Nanobody design against an EthD family reductase from Pseudomonadota

Target sequence: MRMKGKTEMIKTTLLYPNHDGARFDFDYYENSHLPMVLARLGSAIKHIGIDRGVAGGAPNASSPFVVLAHMQFESVEEFQRAMAPHLEHIMQDVPNFTDIVPVPMISTSILEA

Starting nanobody, numbered sequentially along the chain: EVQLVESGGGVVQPGGSLRLSCAASGFSFMLYNLYWYRQAAGIERELIASINVNGSTNYVDSVKGRFTISRDNSENTMYLQMNSLRAEDTGLYYCTADFLFSPFFSSDGEFQYWGQGTLVTVSS

Here is the predicted structure of the unmutated complex.
């Protein structure tokens, strides 16, 4: 029996950089945007974690990011498939809560304890 | 409905100036890299200027120092200021918008939009 190559679980992260004058409407994000995304992507999202930045590493530094938005999917292929029919609607909603251009990345876990 | 509409084209003498506009409706420019192309009669379209989401610009050598691309996300509009116009600048000018994260979220370019063009004629 030949096992097909394992598709690793992946995490997508959108990092929203902090800068002077950045606008981020947490009420809209939490009460309108995120519920819409969760409803559209449904069971494709295996885990979601949304973090609000508190502080940076240097003395008195503000957080380098306003928000970190993490989602977990079974694979990059599954993520892209689930997003495809909803991408335009989700992206069109971004200006309703922020003027920050997010930085996207994909990662896999090295350690989960 | 998503649309890009160019305006500001016209007839101008050599050495003159024009300012082109590209206005978006149905989507925000915020997450899009933006481009101006031009097409002279009988020639393929040529990319002439680009501006990315963070404001970085690039130009082909033939327009450097004469053309300036800019964007105003609050007005959902991109501009091309064309100075010191020459006869070879005559052509149909198109704007385009490419979704910044297309490779991350999708395997194709289905989130690219084009305008219908505005005509620039430089003649004496």
């Amino acid at each position: 029996m030949r096992m097909k190559g394992k598709t690793e679980m992946i995490k997508t992260t959108l990092l929203y950089p902090n800068h002077d004058g950045a606008r981020f409407d947490f009420d809209y994000y939490e009460n309108s945007h995120l519920p819409m995304v969760l409803a559209r992507l449904g069971s494709a999202i295996k885990h979601i974690g949304i973090d609000r930045g508190v502080a940076g590493g240097a003395p008195n530094a503000s957080s380098p990011f306003v928000v970190l938005a993490h989602m977990q999917f079974e694979s990059v292929e599954e993520f892209q498939r689930a997003m495809a029919p909803h991408l335009e609607h989700i992206m069109q909603d971004v200006p309703n809560f922020t003027d920050i251009v997010p930085v996207p990345m994909i990662s896999t876990s090295i350690l989960e304890a | 409905e998503v649309q890009l509409v160019e305006s500001g084209g016209g007839v101008v003498q050599p050495g003159g100036s024009l300012r082109l506009s590209c206005a978006a409706s149905g989507f925000s420019f915020m997450l899009y890299n933006l481009y101006w192309y031009r097409q002279a009669a009988g020639i393929e379209r040529e990319l002439i200027a680009s501006i990315n989401v963070n404001g970085s610009t690039n130009y082909v050598d033939s327009v450097k120092g004469r053309f300036t691309i800019s964007r105003d996300n609050s007005e959902n509009t991109m501009y091309l200021q064309m100075n010191s116009l020459r006869a070879e600048d005559t052509g149909l000018y198109y704007c385009t918008a490419d979704f910044l994260f297309s490779p991350f979220f999708s395997s194709d370019g289905e989130f690219q939009y084009w305008g219908q063009g505005t005509l620039v004629t430089v003649s004496s």

None of these binders was made or tested; all structures and binding effects are predictions.

Trial 1 made F101L/P103G in the binder's CDR3. Phe101 lay against target Pro102 and Pro104, while binder Pro103 grazed target Gln80. The predicted call was no real difference, so the starting design stayed. Leu101 kept only target Pro104, which binder Leu100 now also touched, perhaps compensating for the lost ring.

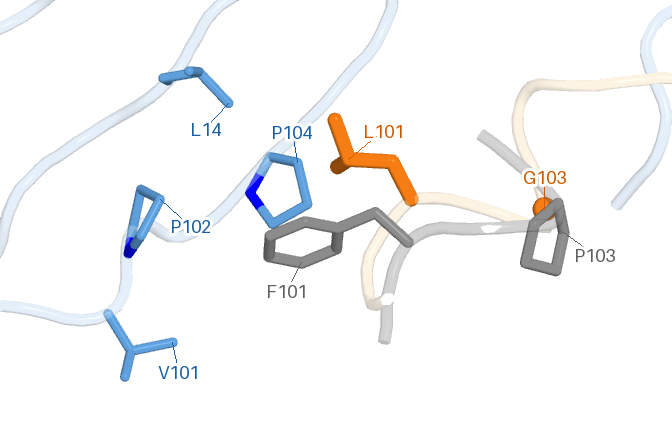
F101L/P103G near target Pro102 and Pro104, with old side chains gray, new ones orange and target residues blue. In every panel, a dashed line is a polar contact in that particular model; a bond that most other predictions lack is treated as absent in the text.

Trial 2 made F27T/L31E/F101L/Y113R. In that order, the old residues brushed target Gln92, touched Met91 and Val101, covered Pro102 and Pro104, and hydrogen-bonded to Glu88. If these mutations were made, binding would probably be severely compromised. No reliable complex emerged; placing glutamate against nonpolar side chains was one plausible cause.

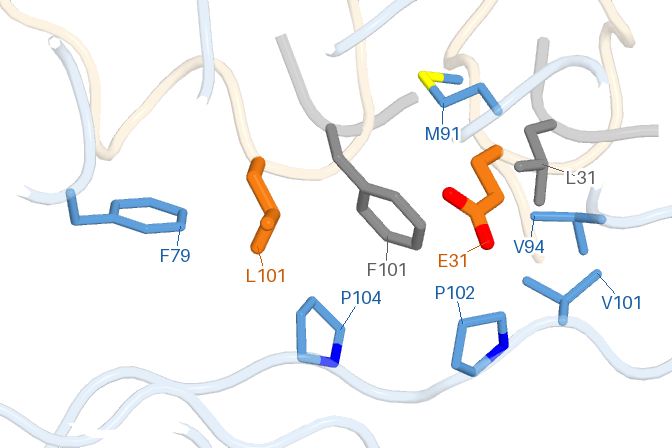
L31E/F101L near target Met91, Val101, Pro102 and Pro104.

Trial 3 made V53K/F104L/S106K/Y113R. Binder Phe104 nestled among target Thr12, Phe79, Pro104, Met105 and Ile106. Val53 touched target Val101, Ser106 grazed target Gln80, and Tyr113 bonded to target Glu88. This variant was predicted to bind worse. Lys53 kept its contact, Lys106 had no steady partner, and Arg113 formed a salt bridge with Glu88. Leu104 retained a backbone hydrogen bond to Gln80 but lost Thr12, Phe79 and Met105, suggesting that it underfilled the site.

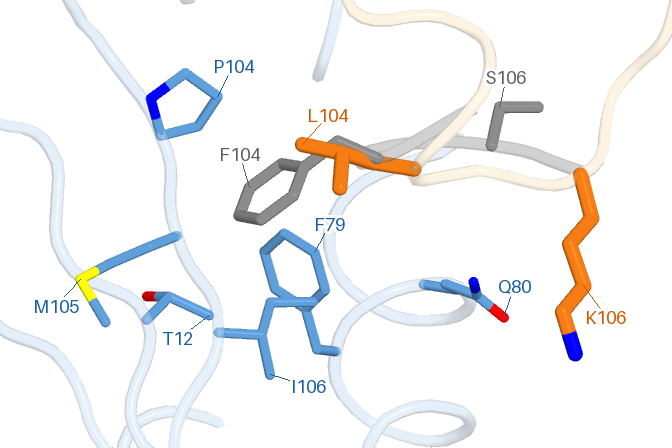
F104L/S106K near target Thr12, Phe79, Gln80 and Ile106.

Trial 4 made F27P/M30D/L31F/F111H. Binder Met30 rested on target Val94, Pro95, Thr98, Asp99 and Ile100. Phe27 brushed target Gln92, Leu31 met target Met91 and Val101, and Phe111 met target Leu87. The call was far worse predicted binding. The binder could not be placed with confidence, possibly because aspartate brought charge to a largely nonpolar patch beside the target's acidic Asp99.

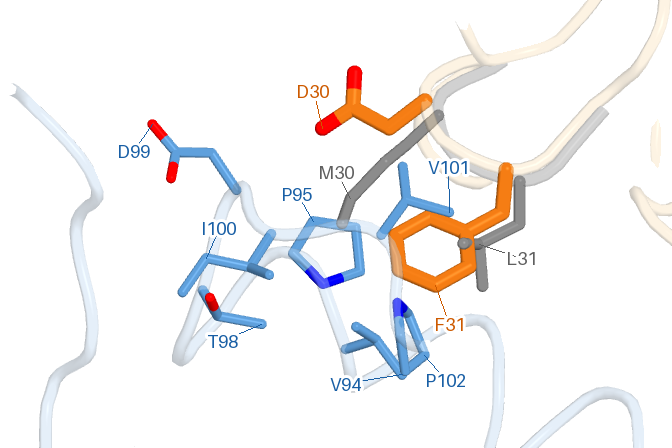
M30D/L31F overlaid on the earlier pose, near target Val94, Pro95, Asp99 and Val101.

Trial 5 made M30V/F101W/F104L/Y113N, at binder residues that respectively touched the target's Pro95 patch, Pro102 and Pro104, the Phe79 site, and Glu88. With these mutations, binding would probably be much weaker. There was no dependable pose to inspect, though shrinking both Met30 and Phe104 may have removed too much packing.

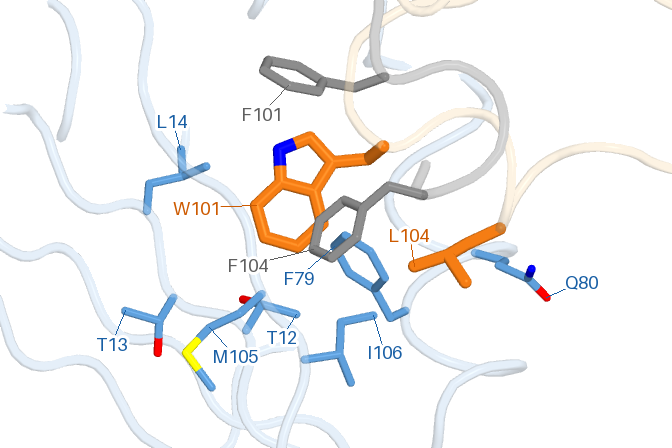
F101W/F104L near target Thr12, Leu14, Phe79 and Ile106.

Trial 6 made S28Y/F104A. Binder Ser28 only skimmed target Pro95, whereas Phe104 spanned the target's strand residues and helical Phe79. The variant was expected to bind far worse. Its placement was uncertain. Losing the ring seemed the likelier cause, but the tyrosine's effect could not be separated.

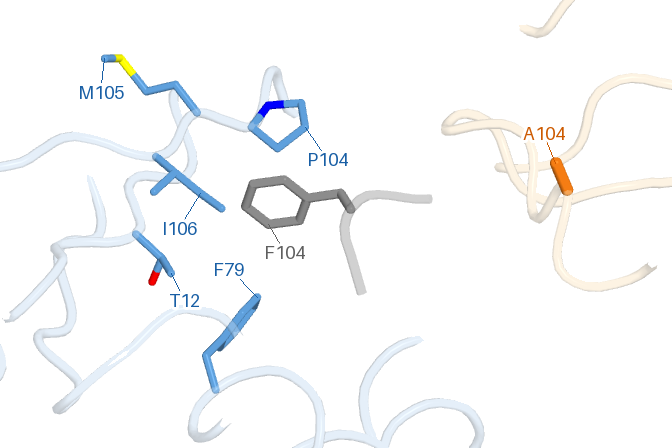
F104A overlaid on the earlier pose, near target Thr12, Phe79 and Ile106.

Trial 7 made F111L in CDR3, where Phe111 leaned on target Leu87. The predicted call was better binding. Leu111 kept that contact and also reached target Glu88, so its branched side chain may have fitted the helix better than a flat ring. F111L was carried forward in the best design so far.

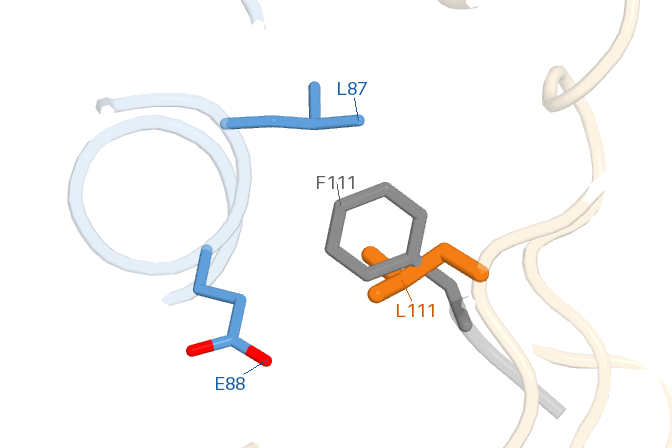
F111L beside target Leu87 and Glu88.

Trial 8 made F101M/P103N/F104W/Y113K. Binder Phe101 covered target Pro102 and Pro104, and Phe104 filled the target's Phe79 site. Binder Pro103 now had a backbone hydrogen bond to target Gln80, and Tyr113 still bonded to target Glu88. If these mutations were made, binding would probably be about the same, and they were not kept. Met101 and Trp104 reached target Leu14, and Lys113 formed a salt bridge with Glu88, but Met101 lost Pro102 and Asn103 lost Gln80. Gains and losses may have cancelled.

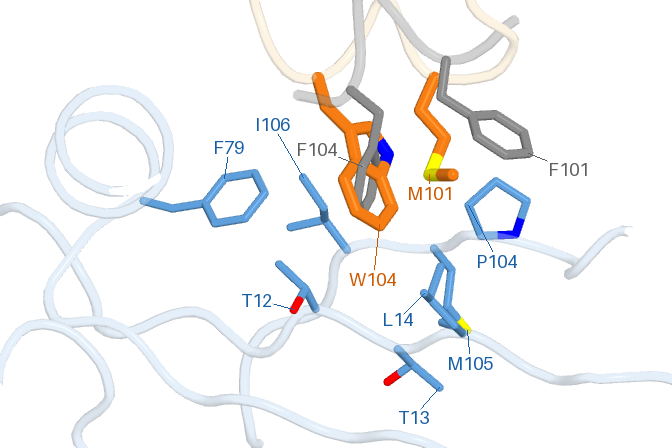
F101M/F104W near target Thr12, Leu14, Phe79 and Pro104.

Trial 9 made F105Y/S106G. Binder Phe105 lay along target Phe79, Met83, Leu87 and Met91, and Ser106 grazed target Gln80. This variant was predicted to bind better and became the best design so far. Both new residues kept the same partners, while binder Ser28 lost a backbone hydrogen bond to target Gln92, so the contacts did not explain the gain.

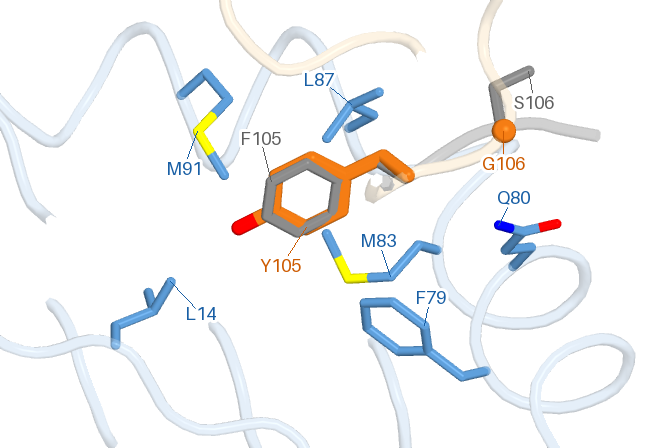
F105Y/S106G near target Phe79, Gln80, Met83, Leu87 and Met91.

Trial 10 made L31K/F104L/Y105M/G106E. Binder Leu31 touched target Val94 and Val101, the two rings shared target Phe79 and the surface around it, and Gly106 skimmed target Gln80. The computed call was far worse binding. No trustworthy pose was found. Removing both rings while putting lysine against valines probably suited this hydrophobic surface poorly.

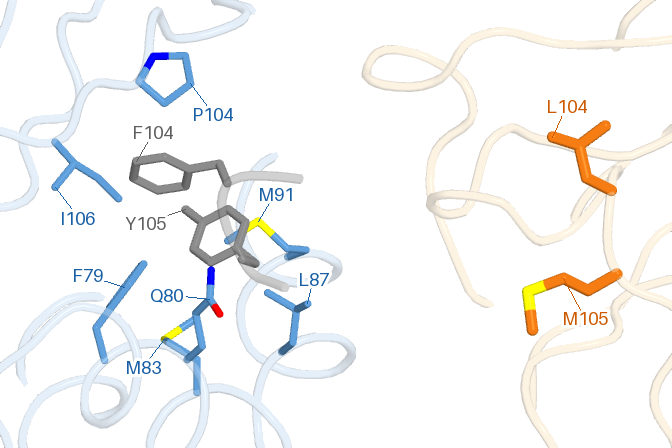
F104L/Y105M overlaid on the earlier pose, near target Phe79, Met83, Leu87 and Ile106.

Trial 11 made L31F/Y105D. Binder Leu31 sat against target Val94 and Val101, and Tyr105 against target Phe79, Met83, Leu87 and Met91. With this pair, binding would probably be badly compromised. The model settled on no clear complex. Burying aspartate on a nonpolar face would likely be costly, and Phe31 may also have been too bulky.

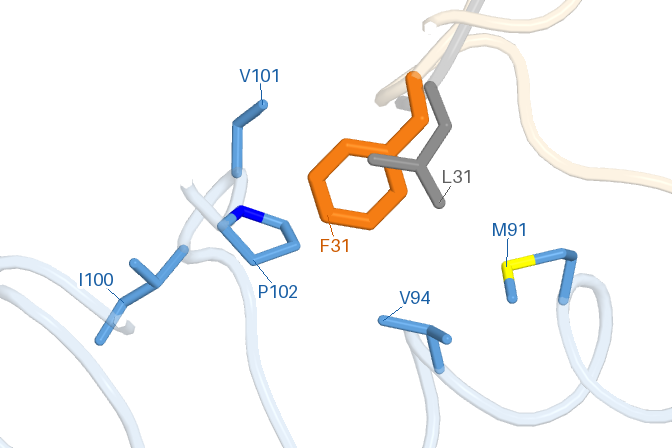
L31F overlaid on the earlier pose, near target Met91, Val94 and Val101.

Trial 12 made G106H, where binder Gly106 had only glancing contact with target Gln80. The variant was predicted to bind worse. His106 touched Gln80 just as lightly, leaving the loss unexplained by contacts. The loop may have favored a small, flexible residue here.

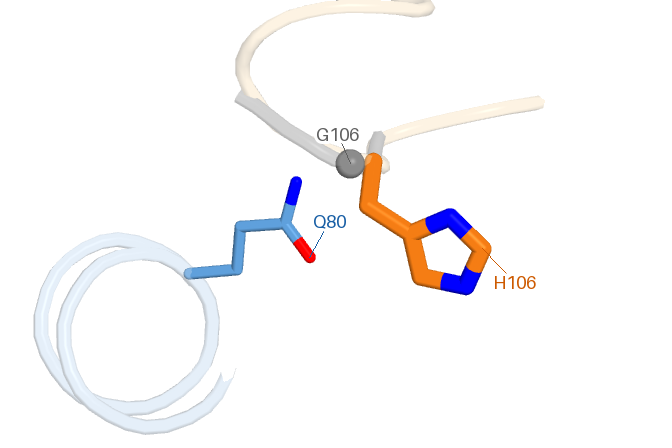
G106H beside target Gln80.

Trial 13 made M30N in CDR1, where Met30 stretched across target Val94, Pro95, Thr98, Asp99 and Ile100. The predicted call was worse binding. Asn30 hydrogen-bonded to the backbone of target Asp99 and touched target Val101, but the broad packing disappeared, and binder Leu31 lost Val94. The polar bond apparently could not replace a long hydrophobic side chain.

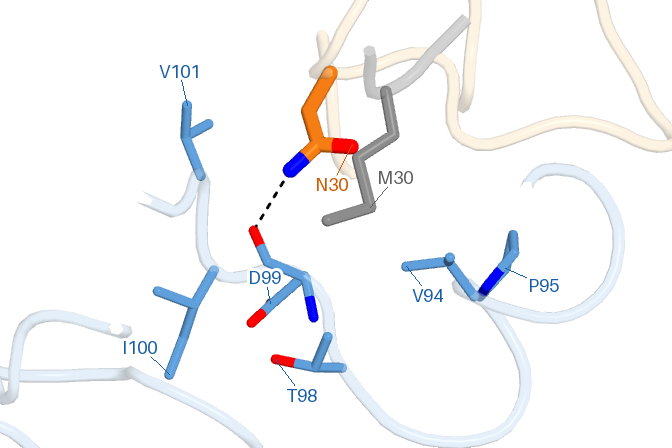
M30N near target Val94, Pro95, Asp99 and Val101.

Trial 14 made V53A/N54Y/L100F/P103Y. In CDR2, Val53 and Asn54 had no steady partners, while binder Leu100 and Pro103 grazed target Val101 and Gln80, respectively. If these mutations were made, binding would probably be improved, and all were carried forward. Tyr54 lay against target Val101 and hydrogen-bonded to the backbone of target Pro102; the other new residues made little contact. Binder Met30 gained target Val101, Leu31 regained target Met91, and binder Ser28 replaced Gly26 in bonding to target Gln92. Tyr54 was a plausible source of the gain, but was never tested alone.

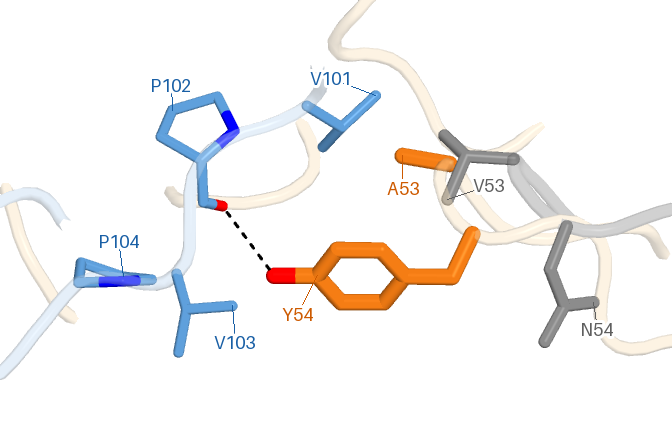
V53A/N54Y near target Val101, Pro102, Val103 and Pro104.

Trial 15 made A53D/Y105W. Binder Ala53 brushed target Val101, and Tyr105 covered the target's helical face from Phe79 to Met91. This variant was expected to bind far worse. Asp53 pressed against Val101 and Trp105 added target Leu14, while binder Phe101 lost target Val101 and Pro102. The larger ring may have displaced its loop neighbors, or the charge may have been unwelcome beside valine.

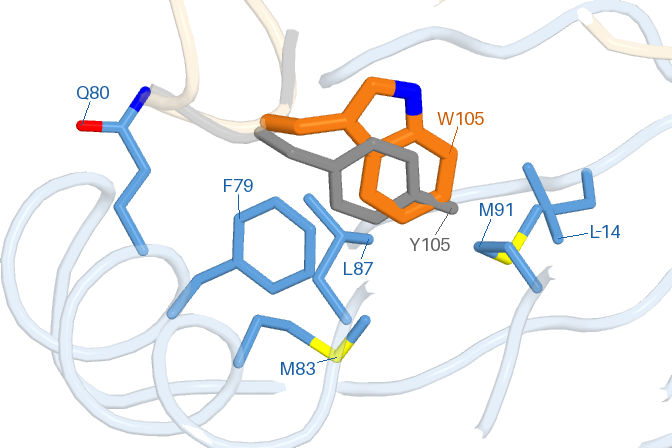
Y105W near target Leu14, Phe79, Met83, Leu87 and Met91.

Trial 16 made S28H/F104A. The backbone of binder Ser28 bonded to target Gln92, and Phe104 filled the site between target Phe79 and the strands. The call was far worse predicted binding. The binder shifted, with His28 on target Met91 and Ala104 on target Phe79 and Leu87, and binder Met30 lost target Val94, Pro95 and Thr98. This suggested that the ring had helped hold the whole pose.

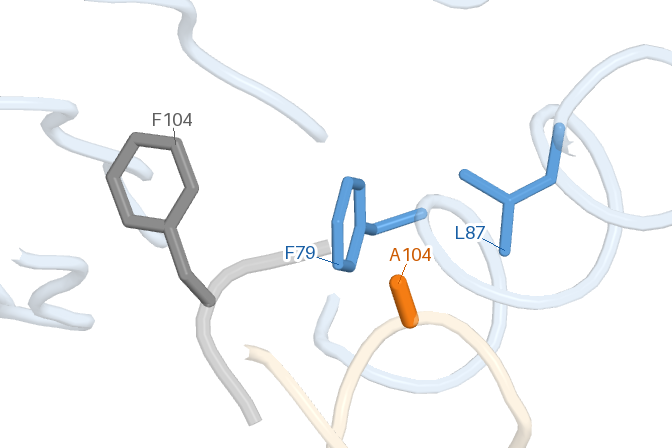
F104A near target Phe79 and Leu87, with the old binder overlaid on the new pose.

Trial 17 made S28N/F104L, again changing the binder residues that met target Gln92 and the Phe79 site. With these mutations, binding would probably be greatly weakened. Asn28 bonded to the backbone of target Met91 and touched target Pro95, while binder Met30 lost Pro95, Thr98 and Ile100. Leu104 lost target Thr12, Phe79 and Met105, as in trial 3. Either disturbance could have contributed.

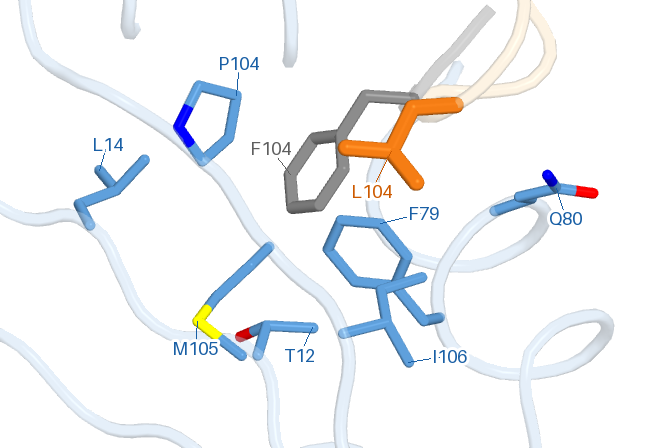
F104L near target Thr12, Phe79, Gln80, Met105 and Ile106.

The best design overall came from trial 14 and carried V53A/N54Y/L100F/P103Y/F105Y/S106G/F111L. It was predicted to bind far better than the start, with a confidently modelled interface.

Final sequence: EVQLVESGGGVVQPGGSLRLSCAASGFSFMLYNLYWYRQAAGIERELIASINAYGSTNYVDSVKGRFTISRDNSENTMYLQMNSLRAEDTGLYYCTADFFFSYFYGSDGELQYWGQGTLVTVSS

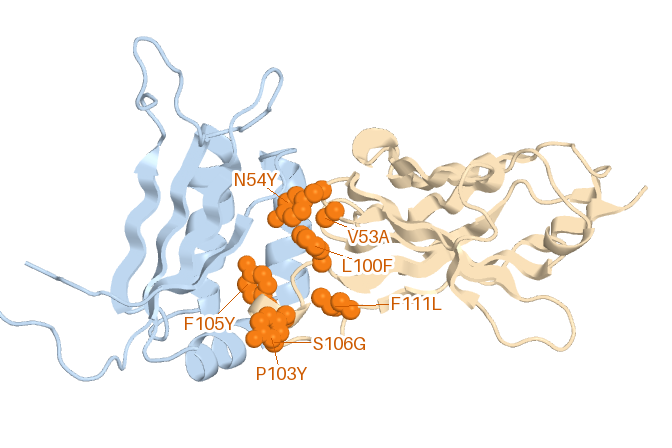
The final complex, with the target pale blue, the binder pale orange and side chains that differ from the start as orange spheres.

The predictions favored broad hydrophobic coverage led by CDR3. Binder position 104 called for a large aromatic between target Phe79 and the strands, with a backbone hydrogen bond to target Gln80. Tyrosine or phenylalanine at binder 105 suited the target's helical face, joined by binder Phe99 on Leu87 and Met91 and by leucine at 111. Binder Phe101 covered target Val101, Pro102 and Pro104, though leucine and methionine were tolerated in combinations. In CDR1, the predictions favored long, nonpolar Met30 beside Leu31, and in CDR2 the best design placed Tyr54 on target Val101. Hydrogen bonds to target Glu88, Gln92 and the Pro102 backbone supplemented the packing.

The predictions argued against asparagine at binder position 30 and histidine at 106, each tested alone. Less directly, combined mutations argued against leucine or alanine at 104, charge at 30, 31, 53 or 105, and extra bulk at 31 or 105. Salt bridges to target Glu88 came with no net predicted gain, so preserving the nonpolar fit appeared to matter more than adding charged pairs.